# Substitutions in a minibinder against a YchJ-like domain protein

An aspartate on a target helix was the most distinctive residue of the site, with greasy, polar and charged binder side chains all gathered around it. The target was a YchJ-like middle NTF2-like domain-containing protein from Psychrosphaera, possibly a single domain of it, and the binder was a helical miniprotein of 72 residues.

Target sequence: MSPCLCKSKEVSCPCQDIISAKRNADNPLQLMRSRYVAFATGTSDYLYQTSSNKLKLELTEQDLKAACMSCHFIGLTIVEATDTTVEFKADFIADGYLQQIHEQSYFVIEDDAWKYDSGELFDTPIIKIERNEQCPCGSGKKFKKCHAK

Starting binder: MSLSEAMERVKGKLNNSLEKPMYTIFEAGERAKKRVRERGEEISEEDRERFAQARRFLRRLLRRRFGIEPSD

A model of the two together, with the target as the first chain:
Amino acid sequence: MSPCLCKSKEVSCPCQDIISAKRNADNPLQLMRSRYVAFATGTSDYLYQTSSNKLKLELTEQDLKAACMSCHFIGLTIVEATDTTVEFKADFIADGYLQQIHEQSYFVIEDDAWKYDSGELFDTPIIKIERNEQCPCGSGKKFKKCHAK
Amino acid sequence: MSLSEAMERVKGKLNNSLEKPMYTIFEAGERAKKRVRERGEEISEEDRERFAQARRFLRRLLRRRFGIEPSD
């Protein structure tokens, strides 16, 4: 399977080309997957630039960087995508807990490019990871030797 | 109302992907403060900075979206 962090099973995943500005995202799903990869790799400038002008009034690149540095993303599941929305579940480890972003995300076009604008977050469980259990990232290592740091 | 109390009241009304991570970082900071009080642990400069950033973000969120000014 392709090792793209966005978990796309497409033969040629466009996420890196979109992040590096070699092409634009064709639709909200492509944008959302690229933003997930950017979160997972700490590419906070890309996250800021692909946020709508409205959203930029409420957050800074430094906010995005702090999130990127604190949350270790380990999985992405697409629930549904439309012409303007994506519902997804992104799993992450932070500070000894397994957590999830489950969101119905809304996208708009600004300057002929798709931008993330807002979303509706669903409640998700927060699960403490015990030091001696297998790390939920799938590495095969115990948590204490993997993401417990 | 403290920042913690305010966030508990509005956490079901968050409206973008960044907010869950920032709330997570904030809660980690609250747990770290408890460990400092109870065990004398030190907090690294990196952790102090990320906790401070999360608090700044959540205070802006509360003020702008909900009209709440936390006491702390």

The aspartate, Asp63, lay on the helical side of the site, while the target's Phe92, Ile101 and Tyr116 lay on strands. The binder met the site with a loop and its second and third helices. Each mutant was made from, and compared with, the best design so far, called the baseline. All structures and binding changes here are a computational model's predictions, not observations.

## 1. N16T and R60I

Together, N16T and R60I were expected to hurt binding badly. The binder's loop residue Asn16 had rested against the target's Leu55 and Tyr116, which threonine only grazed. On the binder's third helix, Arg60 had formed a salt bridge with the target's Asp63, whereas isoleucine found no lasting partner. Either loss could have been responsible, and neither substitution was kept.

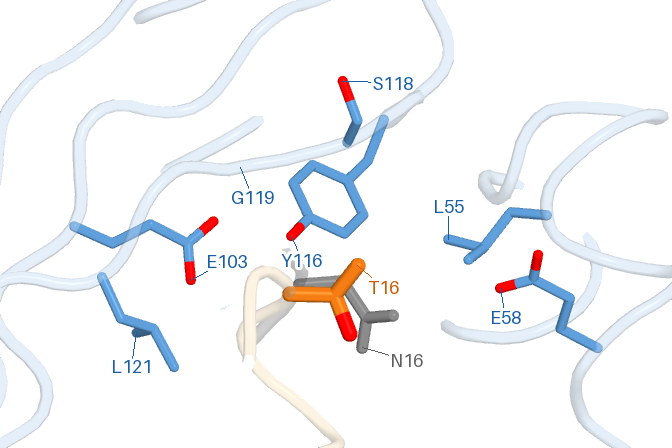
N16T, with the old side chain in gray, the new one in orange and target residues including Leu55 and Tyr116 in blue. Only one of the repeated predictions is pictured each time, with dashes for its possible hydrogen bonds; some don't hold up in repeat predictions, and the text doesn't count them.

## 2. T24A

T24A, on the binder's second helix, was expected to help. Threonine had leaned on the target's Gln99 and hydrogen-bonded to it, while alanine sat against the target's Phe92. A small nonpolar group beside an aromatic ring may have suited this spot better than a branched, polar one. This mutant became the baseline.

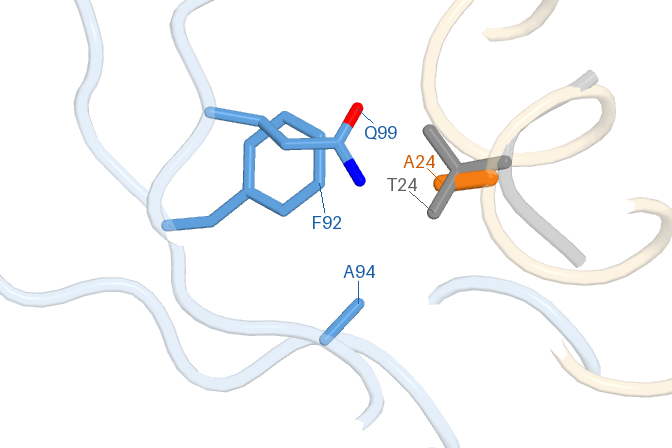
T24A beside the target's Phe92, Ala94 and Gln99.

## 3. N15V and K20H

Combining N15V with K20H was expected to hurt considerably. The binder's Val15 preserved the backbone hydrogen bond to the target's Gly119. Its Lys20 had hydrogen-bonded to the target's Thr124 and Gln100 backbone, but the shorter histidine met Phe92 and bonded to Gln99 instead. The binder's Asn16 also left the target's Tyr116. Losing lysine's reach was a plausible cause, though valine could not be cleared. Both were dropped.

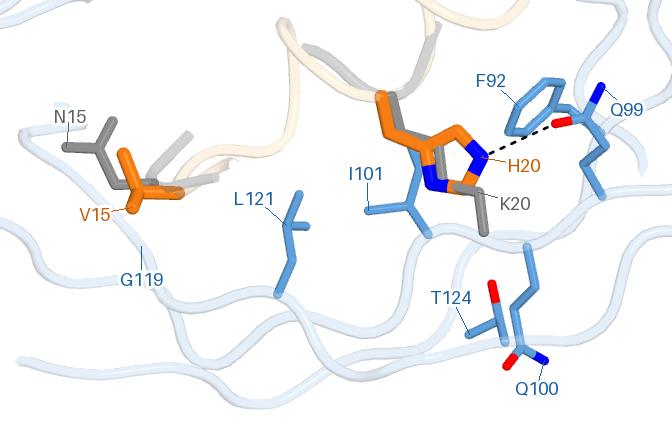
K20H and N15V with the target's Phe92, Gln99, Gln100, Gly119 and Thr124.

## 4. F57W

F57W, on the binder's third helix, was expected to make little difference. Tryptophan lay against the target's Asp63 just as phenylalanine had, so the larger ring apparently found nothing more to grip. New hydrogen bonds elsewhere, including one from the binder's Ser17 to the target's Tyr116, brought no net benefit. The baseline stood.

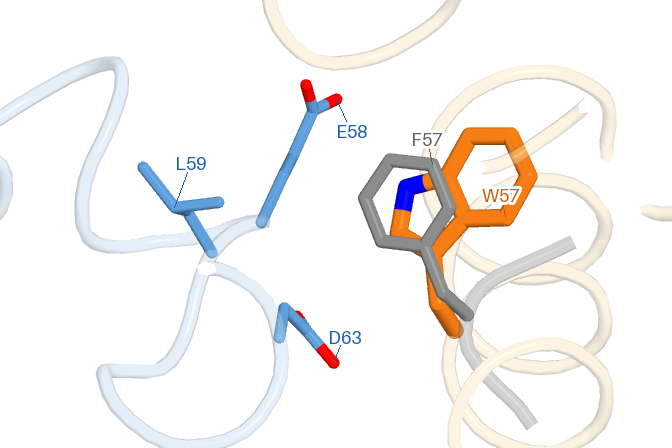
F57W near the target's Glu58, Leu59 and Asp63.

## 5. N16K and D47M

The pair N16K and D47M was expected to help. The binder's Lys16 stayed against the target's Leu55, traded Tyr116 for Ser118 and formed a salt bridge with Glu58. Next door, the binder's Ser17 gained hydrogen bonds to the target's Glu103 and Tyr116, although its Arg50 lost one to the target's Ser70.

Position 47, on the binder's third helix, had no consistent target contact as either residue. Lysine therefore offered the more visible explanation, but the substitutions were not separated. Both entered the baseline.

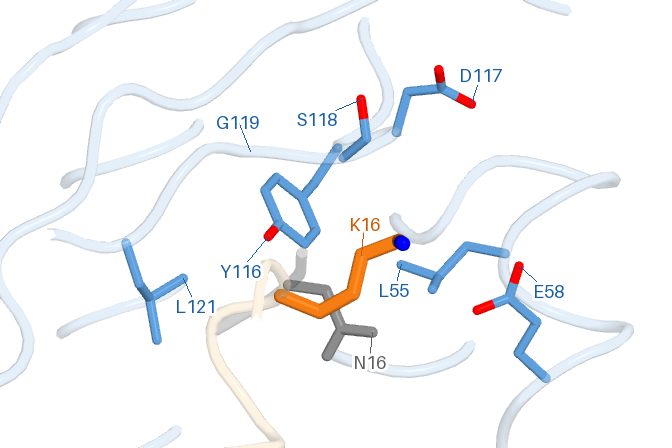
N16K among the target's Leu55, Glu58, Tyr116 and Ser118.

## 6. K16L

K16L was expected to hurt. Leucine still touched the target's Leu55 and Ser118 but could not pair with Glu58, and the binder's Asn15 lost its backbone bond to the target's Gly119. This suggested that lysine's charge mattered in addition to its hydrocarbon stem. Lysine stayed.

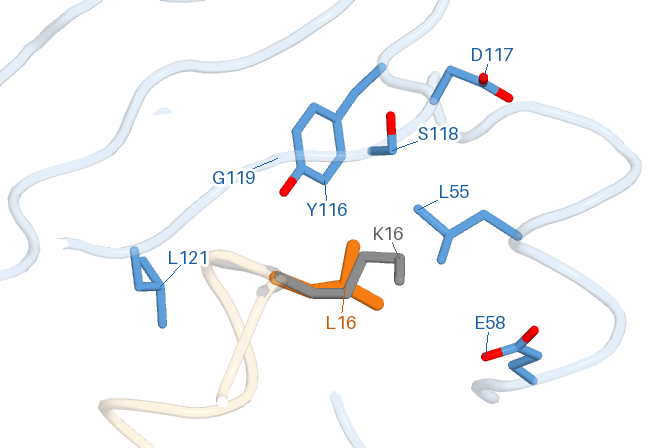
K16L with the target's Leu55, Glu58 and Ser118.

## 7. P21M and R50G

With P21M and R50G, binding was expected to stay about level. On the binder's second helix, Pro21 had touched the target's Ile101, whereas methionine reached Phe39, Ala67, Cys71 and Phe73. On the third helix, glycine gave up Arg50's packing and backbone hydrogen bond with the target's Met69. The binder's Asn15 and Ser17 also lost their bonds to the target's Gly119 and Tyr116, respectively. Gains and losses may have cancelled, and the baseline was retained.

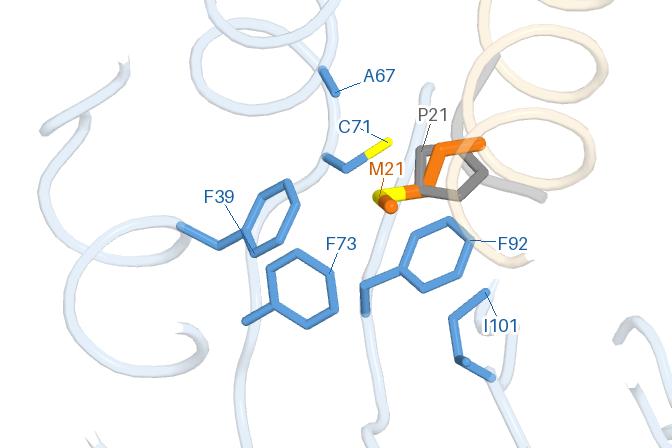
P21M with the target's Phe39, Ala67, Cys71, Phe73 and Ile101.

## 8. S17R and P21M

S17R alongside P21M was expected to hurt a great deal. The binder's Ser17 had hydrogen-bonded to the target's Glu103 and Tyr116 through both backbone and side chain. Arginine formed a salt bridge with Glu103 and bonded to Ser105 and Tyr116, but lost the backbone bonds and brought its charge near the target's Arg35. The binder shifted, and its Lys16 left the target's Leu55 and Glu58.

The binder's Met21 reached the same hydrophobic patch as in mutant 7, where it had been tolerated, so arginine's bulk and charge were the likelier problem. The pair was discarded.

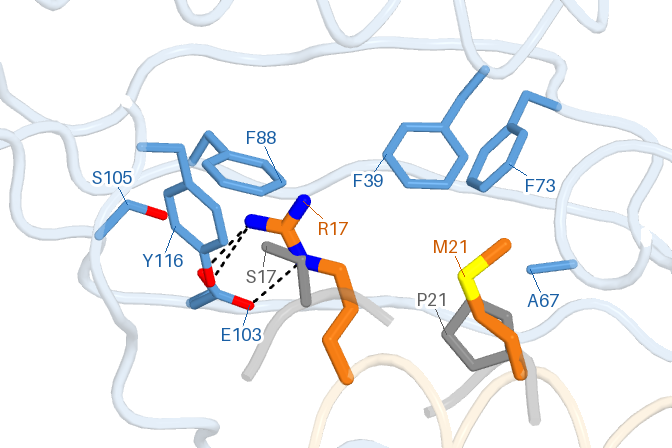
S17R and P21M with the target's Phe39, Phe73, Glu103, Ser105 and Tyr116.

## 9. L14I and L18Y

L14I with L18Y was expected to hurt severely. In the binder's loop, Ile14 settled against the target's Leu121, which leucine had only brushed. On the second helix, Tyr18 kept leucine's contacts with the target's Leu59 and Leu64 but exchanged Asp63 for Leu55 and Tyr116. The binder's Ser17 stopped packing on Tyr116. The larger ring may have crowded its neighbour, though its effect was not isolated. Neither was adopted.

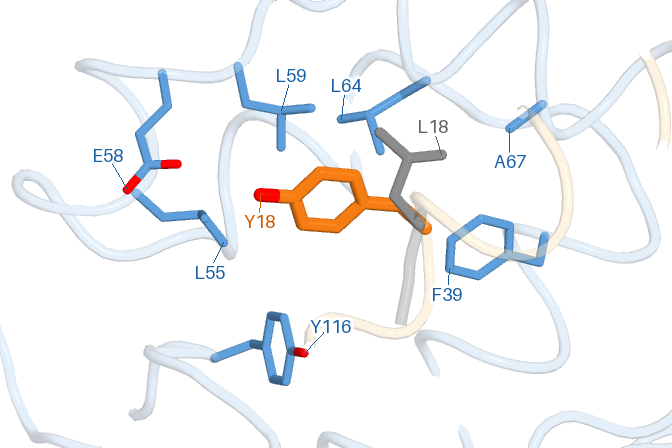
L18Y among the target's Leu55, Leu59, Leu64 and Tyr116.

## 10. N15S

No real change was expected from N15S. The binder's loop still made a backbone-to-backbone hydrogen bond, now to the target's Glu120 rather than Gly119. Such a bond does not use the side chain directly, which may explain why one small polar residue could replace another. Asparagine was retained.

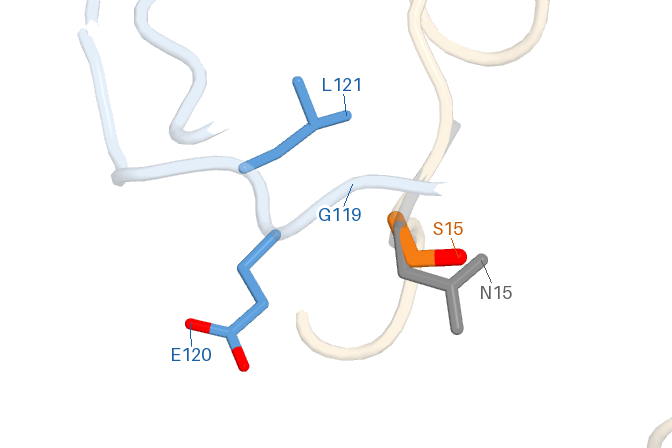
N15S beside the target's Gly119, Glu120 and Leu121.

## 11. P21M

On its own, P21M was expected neither to help nor to hurt appreciably. Methionine exchanged the target's Ile101 for Phe39, Ala67, Cys71, Phe73 and Phe92. However, the binder's Asn15 and Ser17 lost backbone bonds to the target's Gly119 and Tyr116, respectively, so the extra burial may have come at the cost of the neighbouring backbone's fit. The similar result in mutant 7 implied that the binder's Arg50 contributed little there. Proline stayed.

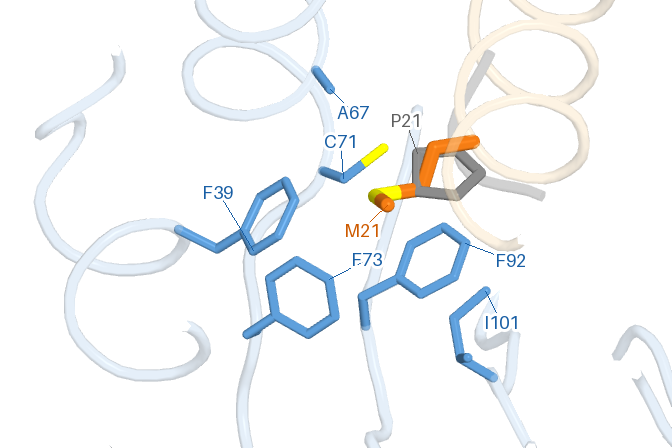
P21M with the target's Phe39, Ala67, Cys71, Phe73 and Phe92.

## 12. A24L and R31K

A24L and R31K, both on the binder's second helix, were expected to hurt heavily. The model could not place this mutant on the target with confidence, leaving no new contacts to interpret. In the baseline, the binder's Ala24 had touched the target's Phe92, while its Arg31 had paired with Asp95 and lain against Tyr97. Keeping a positive charge at 31 did not suffice in this combination, which was dropped.

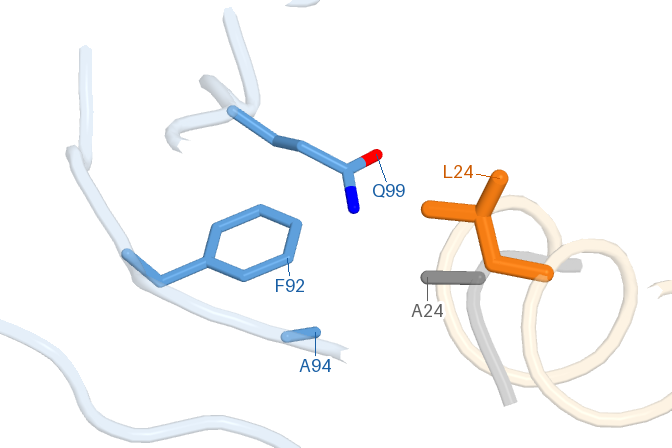
A24L near the target's Phe92, Ala94 and Gln99.

## 13. L14F and A24L

L14F together with A24L was expected to hurt substantially. The binder's Phe14 only skimmed the target's Gly119 and Leu121. Its Leu24 touched the target's Phe92 and Gln99, but its Lys20 came away from Phe92 and Ile101, and its Ser17 no longer packed on Tyr116. Leucine may have wedged the helix outward, consistent with alanine's advantage over threonine, although it was never tried alone. The baseline was unchanged.

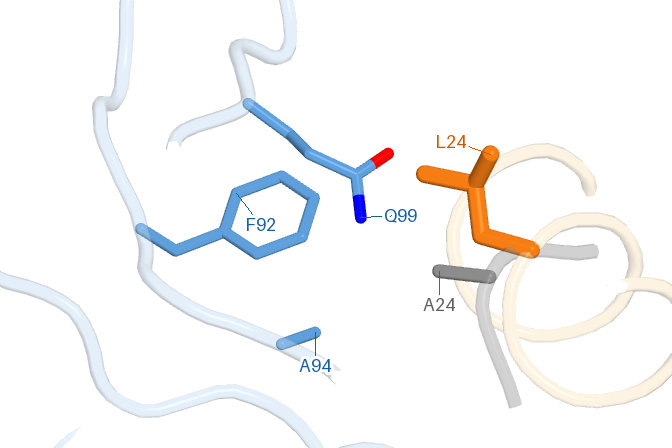
A24L with the target's Phe92, Ala94 and Gln99.

## 14. R64M

By itself, R64M on the binder's third helix was expected to hurt markedly. Arginine had hydrogen-bonded to the backbone of the target's Leu57. Methionine, long but unable to donate that bond, made no lasting contact. The binder's Lys16 and Ser17 also lost packing on the target's Ser118 and Tyr116, suggesting that the arginine helped seat that part of the interface. It was kept.

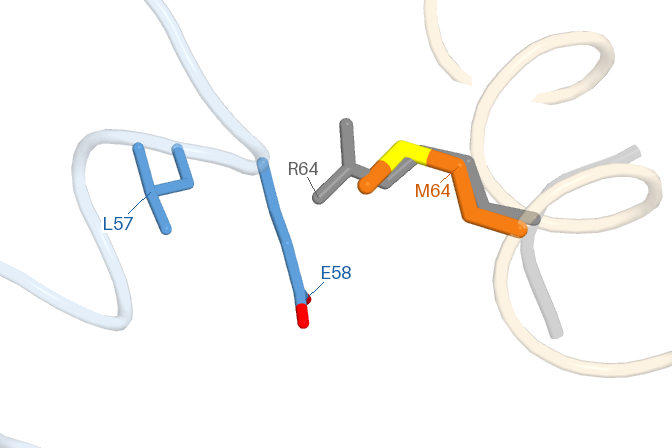
R64M beside the target's Leu57 and Glu58.

## 15. N15V and R31S

The combination of N15V and R31S was expected to hurt sharply. No reliable binding arrangement emerged, so contacts could not explain the result. Serine lacked the length and charge with which the binder's Arg31 had engaged the target's Asp95 and Tyr97. Yet the binder's Val15 had also been present in the unfavorable mutant 3, so the blame could not be assigned. Both were set aside.

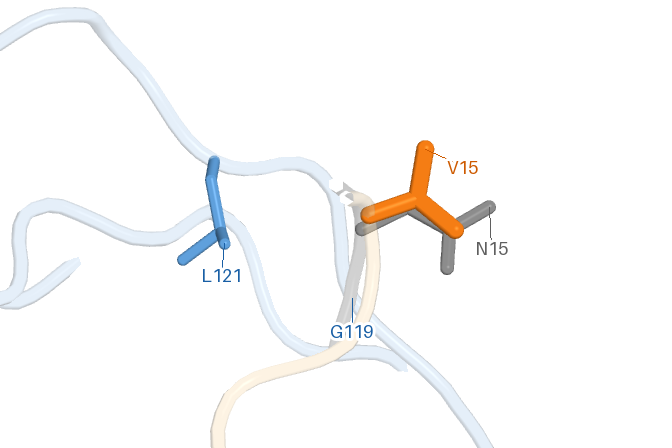
N15V near the target's Gly119 and Leu121.

## 16. R31I

R31I alone was expected to hurt greatly. Again the model gave no trustworthy placement of the binder. Isoleucine could offer neither a charge to the target's Asp95 nor a flat guanidinium group to Tyr97. Because nothing else was substituted, this was direct support for the binder's Arg31 acting as an anchor, and it remained.

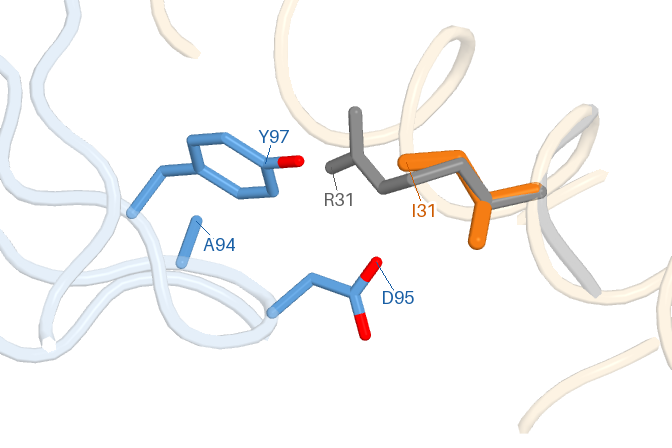
R31I, laid onto the baseline's pose, beside the target's Ala94, Asp95 and Tyr97.

## 17. R31Q and Q53V

Pairing R31Q with Q53V was expected to hurt by a wide margin. The binder's Gln31 scarcely reached the target's Asp95, with no salt bridge or Tyr97 contact. On the third helix, Val53 still met the target's Gln62 and Ala66 but lacked glutamine's hydrogen bond to Asp63. Losing the arginine could have been enough, leaving valine's share unknown. Neither was carried forward.

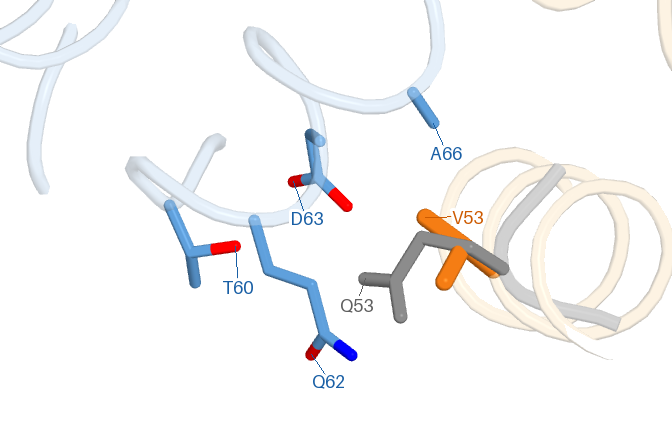
Q53V with the target's Gln62, Asp63 and Ala66.

## 18. P21I and M22F

P21I and M22F, adjacent on the binder's second helix, were expected to hurt strongly. Isoleucine added the target's Ala67 and Cys71 to proline's Ile101 contact, and phenylalanine added Ala66 and Ala67 to methionine's Asp63 contact. Meanwhile, the binder's Ser17 lost its hydrogen bonds to the target's Tyr116. The combined bulk may have unseated the start of the helix. The baseline stood.

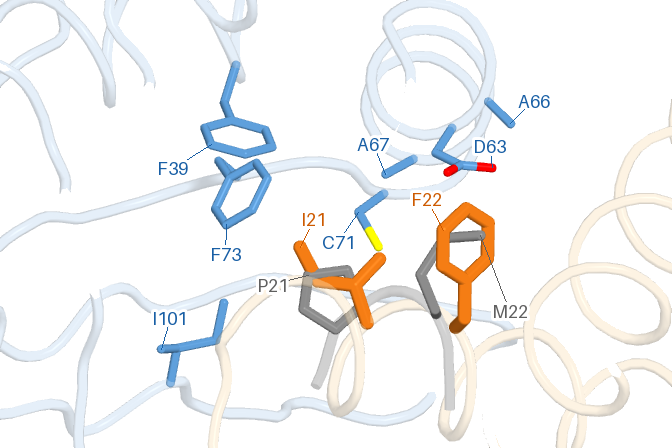
P21I and M22F with the target's Asp63, Ala66, Ala67, Cys71 and Ile101.

## The resulting design

The best design overall was mutant 5, carrying T24A, N16K and D47M. It was expected to bind better than the starting binder, and its interface was predicted with confidence.

Final binder: MSLSEAMERVKGKLNKSLEKPMYAIFEAGERAKKRVRERGEEISEEMRERFAQARRFLRRLLRRRFGIEPSD

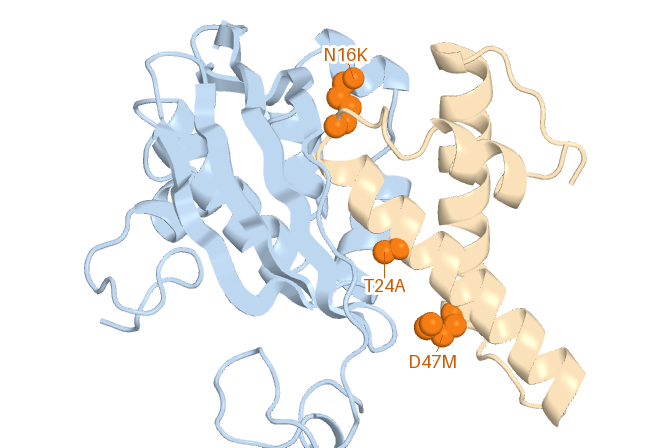
The final complex, with the target in pale blue, the binder in pale orange and side chains that differ from the start as orange spheres.

## What the predictions favored

The predictions favored long, positively charged side chains at polar points of the site. Single substitutions supported binder Arg31 against target Asp95 and Tyr97, binder Arg64 against the target's Leu57 backbone, and binder Lys16 against target Glu58. Hydrophobic replacements were expected to hurt at all three. The binder's Lys20, near target Thr124, and its Gln53 and Arg60, at target Asp63, also looked worth keeping, though they were changed only in pairs.

Small residues were favored at two positions on the binder's second helix: Ala24 against target Phe92, and Ser17 bonding to target Glu103 and Tyr116. Binder positions 15, 21 and 57 tolerated serine, methionine and tryptophan, respectively, without predicted gain.

The predictions argued against adding bulk merely to touch more of the target. Mutants with larger side chains at binder positions 17, 18, 22 or 24 fared poorly, though each carried a second substitution, and their new contacts came with losses around the binder's Lys16 and Ser17.